# Side-chain changes in an antibody Fv against an HTH DNA-binding protein

The starting design was an antibody Fv, with a heavy chain (HC) and a light chain (LC), modelled against an HTH DNA-binding domain-containing protein. All structures and binding effects described here came from computation rather than experiment.

Target sequence: MTNNNADNFYIERAKWLDYVHARRDFTHAEFRVAYFIVSKINPTDDCMWYSVKRIAKETPASLATVEKTIAKLDACRLILIGKRKIGRQTLDTYAFRMPLDAEDQAFKAEKKKRKKTGGRKRRVSKSEIRRVSKNET

Starting design: VH: EVQLVESGGGLVQPGGSLRLSCAASGFTLSSYSMSWVRQAPGKGLEWVANIIGSSGDTYYLDSLKGRFTISRDNAKNSLYLQMNSLRAEDTAVYYCARPLYGGLRGFDPWGQGTLVTVSS VL: DIQMTQSPSSLSASVGDRVTITCRASQGIRYNLAWYQQKPGKAPKLLLYAASTLQSGVPSRFSGSGSGTDFTLTISSLQPEDFATYYCQQVFDIPYTFGQGTKVEIK

In silico complex, binder last:
Amino acid sequence: MTNNNADNFYIERAKWLDYVHARRDFTHAEFRVAYFIVSKINPTDDCMWYSVKRIAKETPASLATVEKTIAKLDACRLILIGKRKIGRQTLDTYAFRMPLDAEDQAFKAEKKKRKKTGGRKRRVSKSEIRRVSKNET
Amino acid sequence: EVQLVESGGGLVQPGGSLRLSCAASGFTLSSYSMSWVRQAPGKGLEWVANIIGSSGDTYYLDSLKGRFTISRDNAKNSLYLQMNSLRAEDTAVYYCARPLYGGLRGFDPWGQGTLVTVSS
Amino acid sequence: DIQMTQSPSSLSASVGDRVTITCRASQGIRYNLAWYQQKPGKAPKLLLYAASTLQSGVPSRFSGSGSGTDFTLTISSLQPEDFATYYCQQVFDIPYTFGQGTKVEIK
Repeated sequence: MTNNNADNFYIERAKWLDYVHARRDFTHAEFRVAYFIVSKINPTDDCMWYSVKRIAKETPASLATVEKTIAKLDACRLILIGKRKIGRQTLDTYAFRMPLDAEDQAFKAEKKKRKKTGGRKRRVSKSEIRRVSKNET
Repeated sequence: EVQLVESGGGLVQPGGSLRLSCAASGFTLSSYSMSWVRQAPGKGLEWVANIIGSSGDTYYLDSLKGRFTISRDNAKNSLYLQMNSLRAEDTAVYYCARPLYGGLRGFDPWGQGTLVTVSS
Repeated sequence: DIQMTQSPSSLSASVGDRVTITCRASQGIRYNLAWYQQKPGKAPKLLLYAASTLQSGVPSRFSGSGSGTDFTLTISSLQPEDFATYYCQQVFDIPYTFGQGTKVEIK
């Protein structure tokens, strides 16, 4: 029914950033990288295609921090990674994905428990953290 | 309300040409990539072509390159598919559809389709 | 090109049944997969994207899972309006290929 994607884009981006900002498994530097990535997503072209090297330079952040941030976002399915052919080149593209309602509710419930009980360790399995393909220019 | 409406389908002889139109309403067509997808009678869906929103770059199913041309007219908020050298296997319902975020969020909306029949 | 293979090609089910449809990619596509529902004479309707994310307005009885090459669409309790043909689509690389479809029929 309501398919006004342009109007919802900026609202969704703001909610996405709030969600990522509140997570404890992203460092300050990693959040800065996440912010930079989604700030460059173009609703007209639907994604962004900055190389990892360019993201590192313009954030700024180390290459290692950028790669780790992308891998974390991808493992959480907070970004979608695709390909776009431009002429003879194939570039990685990025779009953000809103967390599912169940994921958001689980996060809020966990946050409440940590306030009451002083927190409980939670480990992300290595199989959930995947390498992001390198985008060398 | 976001809508896509195809037109221009019909009966054409093999070797002929036909131009399909897709009128968009409720959104600015040039702000998005757009696609054509076809479905032969009783068969599945086949992606045909894309045109990228701001750049206007075009991509085609390899087997259709040189015969089909996707284009748009931003002033009319309309998408087109020029089909040349038509063959019997091009008989299908042709849909226009909007890929969201380059397709990463799927295609939405779709038009209702226009039937192209290539027959002698 | 990335080939998408759906199983089964058709199935018969009753209202209330749990229905599972699978989709296999010929190479890894991460989770860049969409699911569509199509009723006779109608255009496809987007159900899920990113393998498991519901499109706005889609009932929660629809769910999806998978990554890499193997994906599943599940309808937890089939309703009368769910009798349709279902397609997966990879959106990882051009051409954005569809599976051949799975027809869900009334038993």

Numbering runs sequentially along each chain, and binder residues are marked HC or LC. In CDR-H3, HC Y101 lay against target F9, D46 and A95, HC L104 rested on target L80, and HC R105 paired with target E12. CDR-H2 reached target D45, R84 and K85, while the light chain ran from target D74 along the strand leading to K83. Each variant was compared with the parent sequence, the best design up to that point.

## HC Y32S + HC S33K + HC D108T + LC Y31R

These changes left the predicted hold on the target far looser, with no reliable pose. HC Y32 had touched target N5 and A6, and LC Y31 had bonded to target D74 and I79 while lying against R77 and L80. HC S33 and HC D108 had made little contact. An arginine beside target R77 may have been repelled, although no change was tested alone.

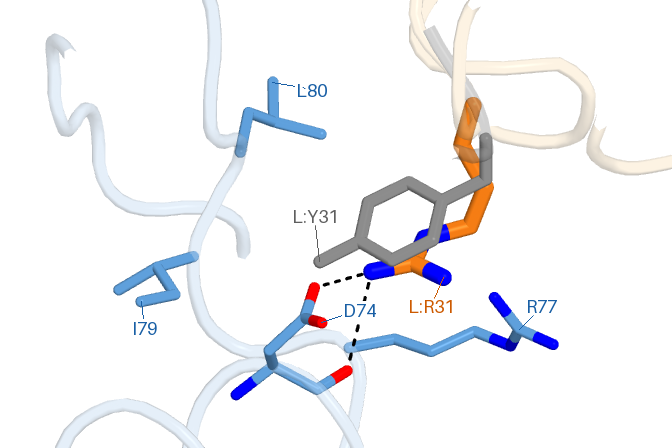
LC Y31R is shown near target D74, R77, I79 and L80, with the old side chain gray, the new one orange and target residues blue. In every panel, a dashed line is a polar contact in that particular model; only those that persist from model to model count as bonds in the text.

## HC S30A + HC G102L + HC R105D + LC F92Y

Modelling this set predicted much poorer binding and gave no dependable placement. HC R105D put an acid where arginine had paired with target E12, and HC G102L added bulk beside target D46. Either could have been costly. HC S30 had lacked a lasting contact, while LC F92 had lain on target K83.

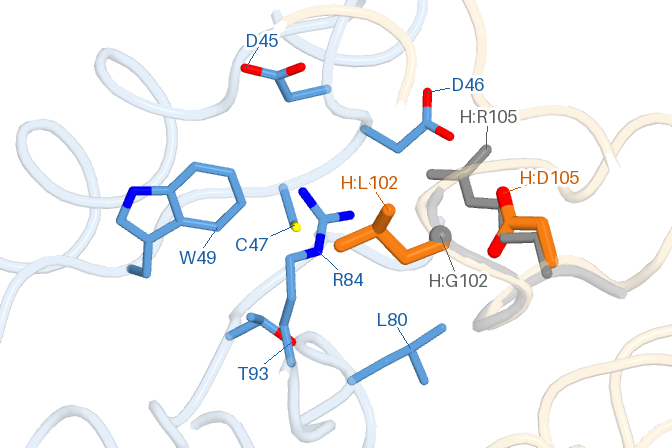
HC R105D and HC G102L are laid onto the parent's pose near target D46, C47, W49 and L80.

## HC Y101F

When HC Y101F was introduced, the computed verdict was improvement, and this variant became the parent sequence. The CDR-H3 ring kept its contacts with target F9 and A95 and its backbone hydrogen bond to target D46, and now also met target I41. Removing the hydroxyl probably suited these largely nonpolar surroundings.

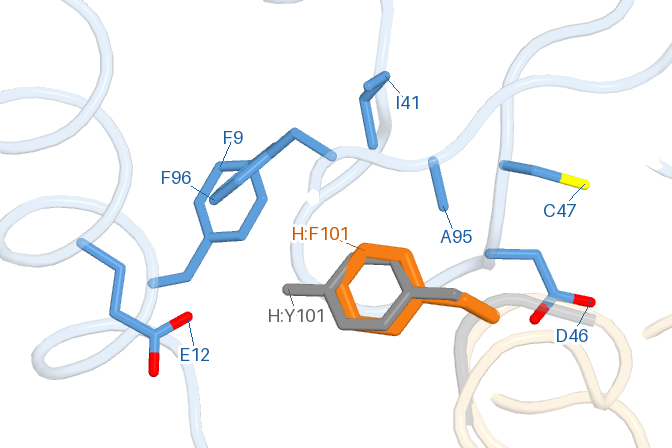
HC Y101F is shown among target F9, I41, D46 and A95.

## HC Y59F + HC L104V

This pair greatly loosened the predicted hold, and no trustworthy pose emerged. HC Y59F removed the hydroxyl from a residue that had hydrogen-bonded to the target K85 backbone. HC L104V shortened a side chain resting on target L80 and A95, possibly leaving a gap.

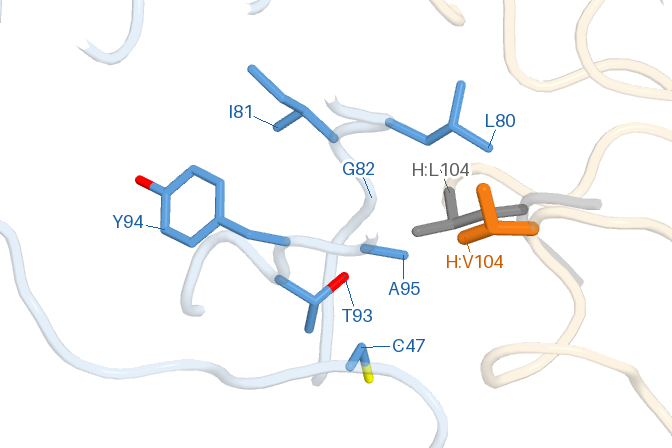
HC L104V is shown beside target L80, I81, Y94 and A95.

## LC R30G

The calculation for LC R30G predicted far poorer binding, without a settled pose. This CDR-L1 arginine had formed a salt bridge with target D74 and leaned on target I81. Glycine could supply neither contact and may also have made the loop more flexible.

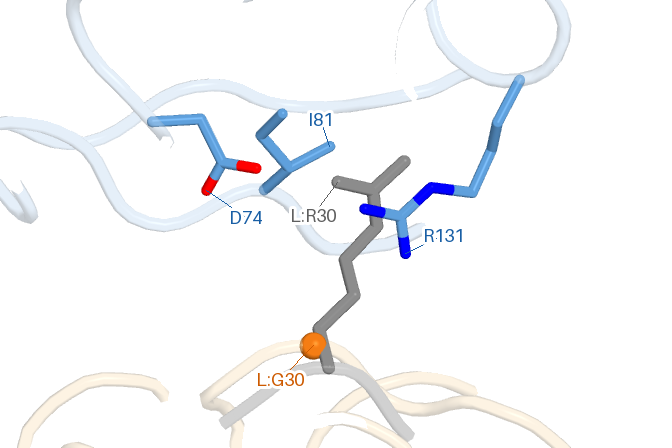
LC R30G is shown near target D74 and I81.

## HC Y32F + HC G53S + HC L104Y + LC R30Y

With these changes, the predicted verdict was severe impairment, and the binder found no convincing position. LC R30Y removed the charge facing target D74, and HC L104Y put a larger, more polar group against target L80 and A95. The smaller alterations, HC Y32F and HC G53S, lay by target T44 and D45. Their separate effects were unknown.

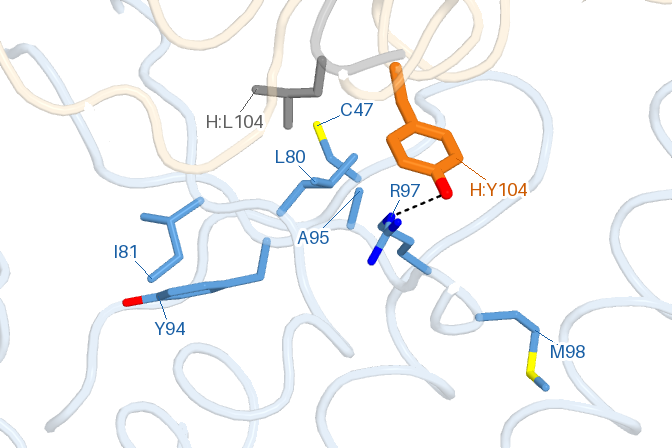
HC L104Y is shown near target L80, Y94, A95 and R97.

## HC Y32L + HC R105H

These changes made the predicted hold far tighter, and both were carried forward. HC L32 touched target T44, as tyrosine had. HC H105 kept the hydrogen bond to the target F96 backbone but gave up the salt bridge to target E12, which thus appeared dispensable. LC F92 also gained contact with target G82. These modest differences did not explain so large a gain.

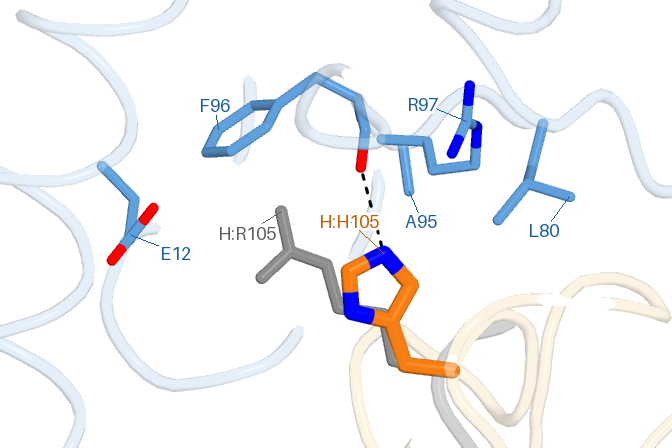
HC R105H is shown near target E12, A95 and F96.

## HC F101L + HC L104D

This pair was predicted to give much weaker binding, with no credible pose. HC F101 had spread across target F9, I41, D46 and A95, a surface that leucine would cover less fully. HC L104D brought a charge against target L80 and A95, where shedding its water would probably be expensive.

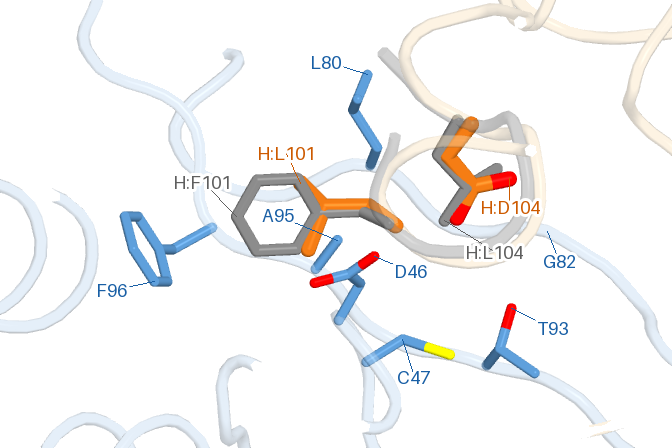
HC F101L and HC L104D are shown near target D46, L80, A95 and F96.

## HC L32I + HC L104D

Once these were introduced, the computed result was a large impairment, and the pose was unresolved. HC L32I altered the branching of the side chain on target T44. The aspartate facing target L80 and A95, shared with the previous variant, was the likelier cause, though it was never isolated.

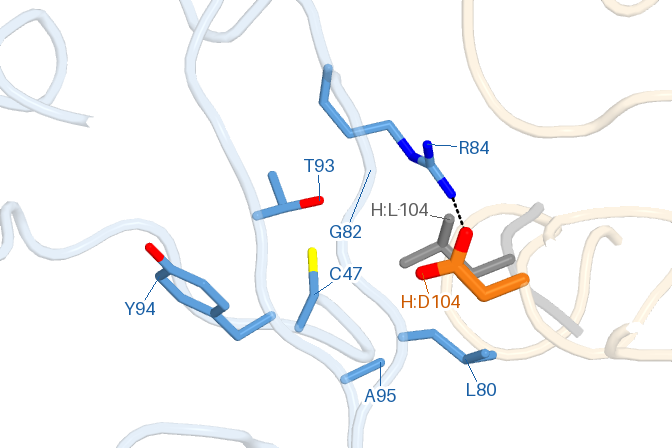
HC L104D is shown beside target L80, G82, Y94 and A95.

## HC L32Y + HC I52H

This combination left the modelled hold far looser. The restored HC Y32 still touched target T44, and HC H52 in CDR-H2 added hydrogen bonds to target D46 and R84. Neighbouring contacts shifted, with LC R30 leaving target I81 and LC T53 losing its bond to target R97. The new bonds may not have repaid the burial of a polar ring, or the return to tyrosine may have undone an earlier gain.

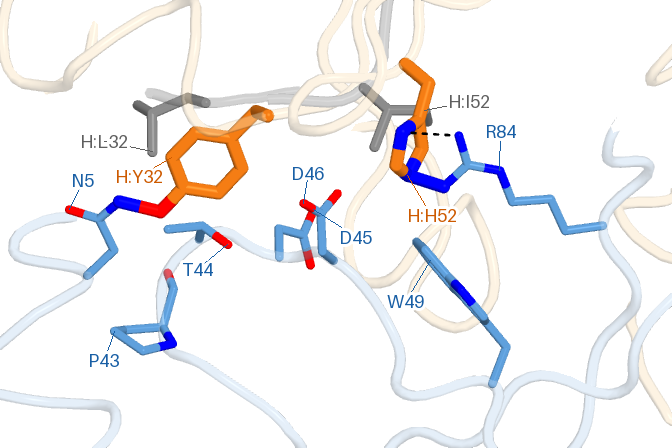
HC L32Y and HC I52H are shown near target T44, D45, D46 and R84.

## HC S33H

Modelling HC S33H predicted poorer binding. The CDR-H1 serine had only grazed target D45 and D46, whereas histidine hydrogen-bonded to both, and the CDR-H3 backbone gained bonds to target D46. The contacts did not account for the decline, and showed that extra hydrogen bonds need not improve a prediction.

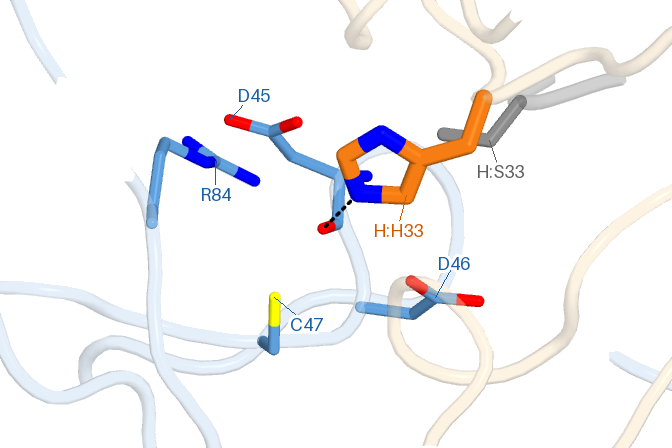
HC S33H is shown next to target D45 and D46.

## HC I52D + HC P99R

With this pair in place, the predicted verdict was marked impairment, and no firm pose was found. HC I52 had lain against target R84. Aspartate might have paired with that arginine, but would also have been near the acidic target D46. HC P99 had no consistent contact, so replacing it may instead have disturbed the shape of CDR-H3.

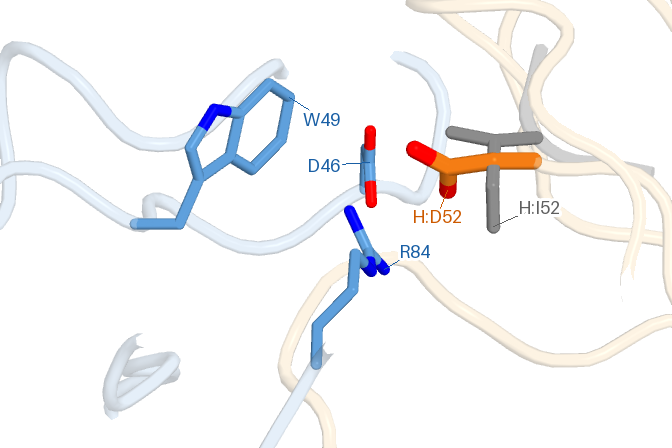
HC I52D is laid onto the parent's pose near target D46, W49 and R84.

## HC H105N + LC Y31M

These changes loosened the predicted hold. HC N105 lost the bond to the target F96 backbone and merely brushed target L80. LC M31 stayed on target R77 and L80 and reached R97, but lost the bond to the target I79 backbone. New contacts from HC V2 to target M1 and LC S52 to target R97 apparently did not compensate.

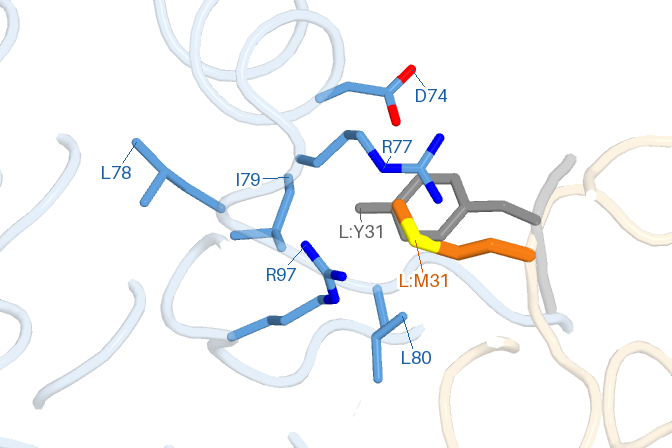
LC Y31M is shown among target R77, I79, L80 and R97.

## HC I52F + HC Y59D + HC L100S + LC F92W

The calculation for this set predicted better binding, and all the changes entered the parent sequence. Where isoleucine had met only target R84, HC F52 also reached target C47, W49, I86 and T93. HC D59 exchanged a bond to the target K85 backbone for a salt bridge with target R84, and nearby HC D57 engaged target I86 and G87.

HC S100 lightly touched target D46. LC W92 stayed on target G82 and K83 without the former backbone bond, and light-chain contacts with target I79, I81 and R97 were lost. A better-filled hollow with a matching charge beside it plausibly outweighed those losses, though no single change could be credited.

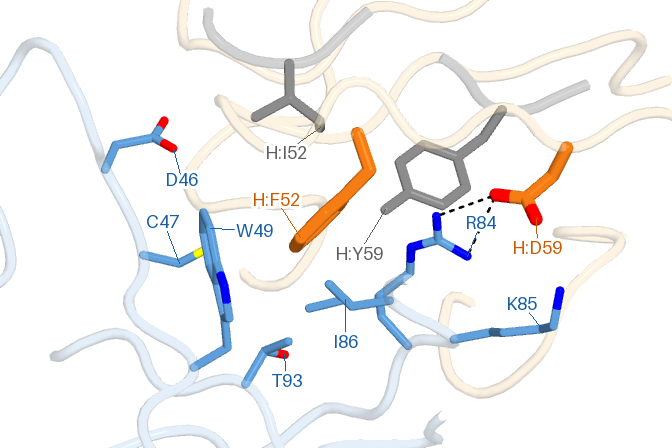
HC I52F and HC Y59D are shown near target C47, W49, R84, I86 and T93.

## LC R30N + LC D93W

When these were introduced, the computed verdict was a large impairment. LC N30 lost the salt bridge to target D74 and made no lasting contact. LC W93 in CDR-L3 stayed on target K83 and reached T90, and LC Y49 met target R97. The lost charge pair was the likely cause, consistent with LC R30G.

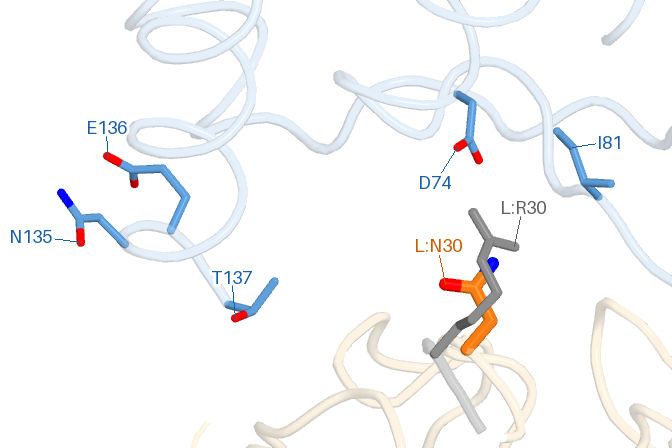
LC R30N is shown near target D74 and I81.

## The resulting design and the target's preferences

The best design carried HC Y32L + HC I52F + HC Y59D + HC L100S + HC Y101F + HC R105H + LC F92W. It had a confidently modelled interface and was predicted to bind far better than the start.

Final design: VH: EVQLVESGGGLVQPGGSLRLSCAASGFTLSSLSMSWVRQAPGKGLEWVANIFGSSGDTDYLDSLKGRFTISRDNAKNSLYLQMNSLRAEDTAVYYCARPSFGGLHGFDPWGQGTLVTVSS VL: DIQMTQSPSSLSASVGDRVTITCRASQGIRYNLAWYQQKPGKAPKLLLYAASTLQSGVPSRFSGSGSGTDFTLTISSLQPEDFATYYCQQVWDIPYTFGQGTKVEIK

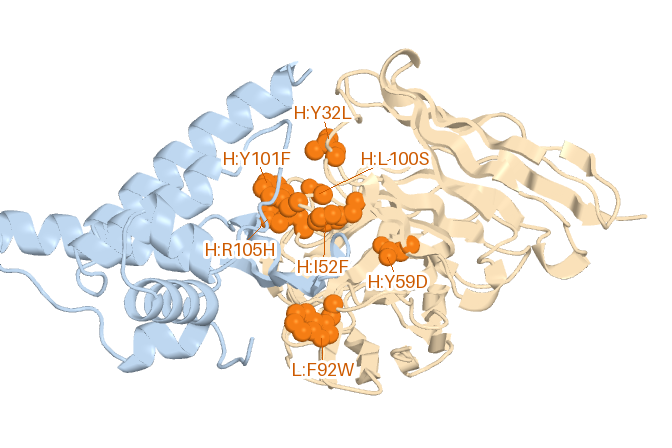
The whole final complex is shown with the target pale blue, the binder pale orange and the side chains that differ from the start as orange spheres.

The predictions favored a nonpolar centre, with phenylalanine at HC 101 against target F9, I41 and A95, and leucine at HC 104 against target L80 and A95. Around it they favored arginine at LC 30 for target D74, tyrosine at LC 31 along target R77 and L80, and histidine at HC 105 bonding to the target F96 backbone. Only HC 101 and LC 30 were supported by single changes. Support for leucine at HC 32, phenylalanine at HC 52 beside target W49, aspartate at HC 59 opposite target R84 and tryptophan at LC 92 came from combinations.

The predictions disfavored removing the charge at LC 30 and enlarging HC S33 to histidine. Variants that replaced HC L104 or made HC 52 polar also fared poorly, even where they added hydrogen bonds to the acidic loop around target D46.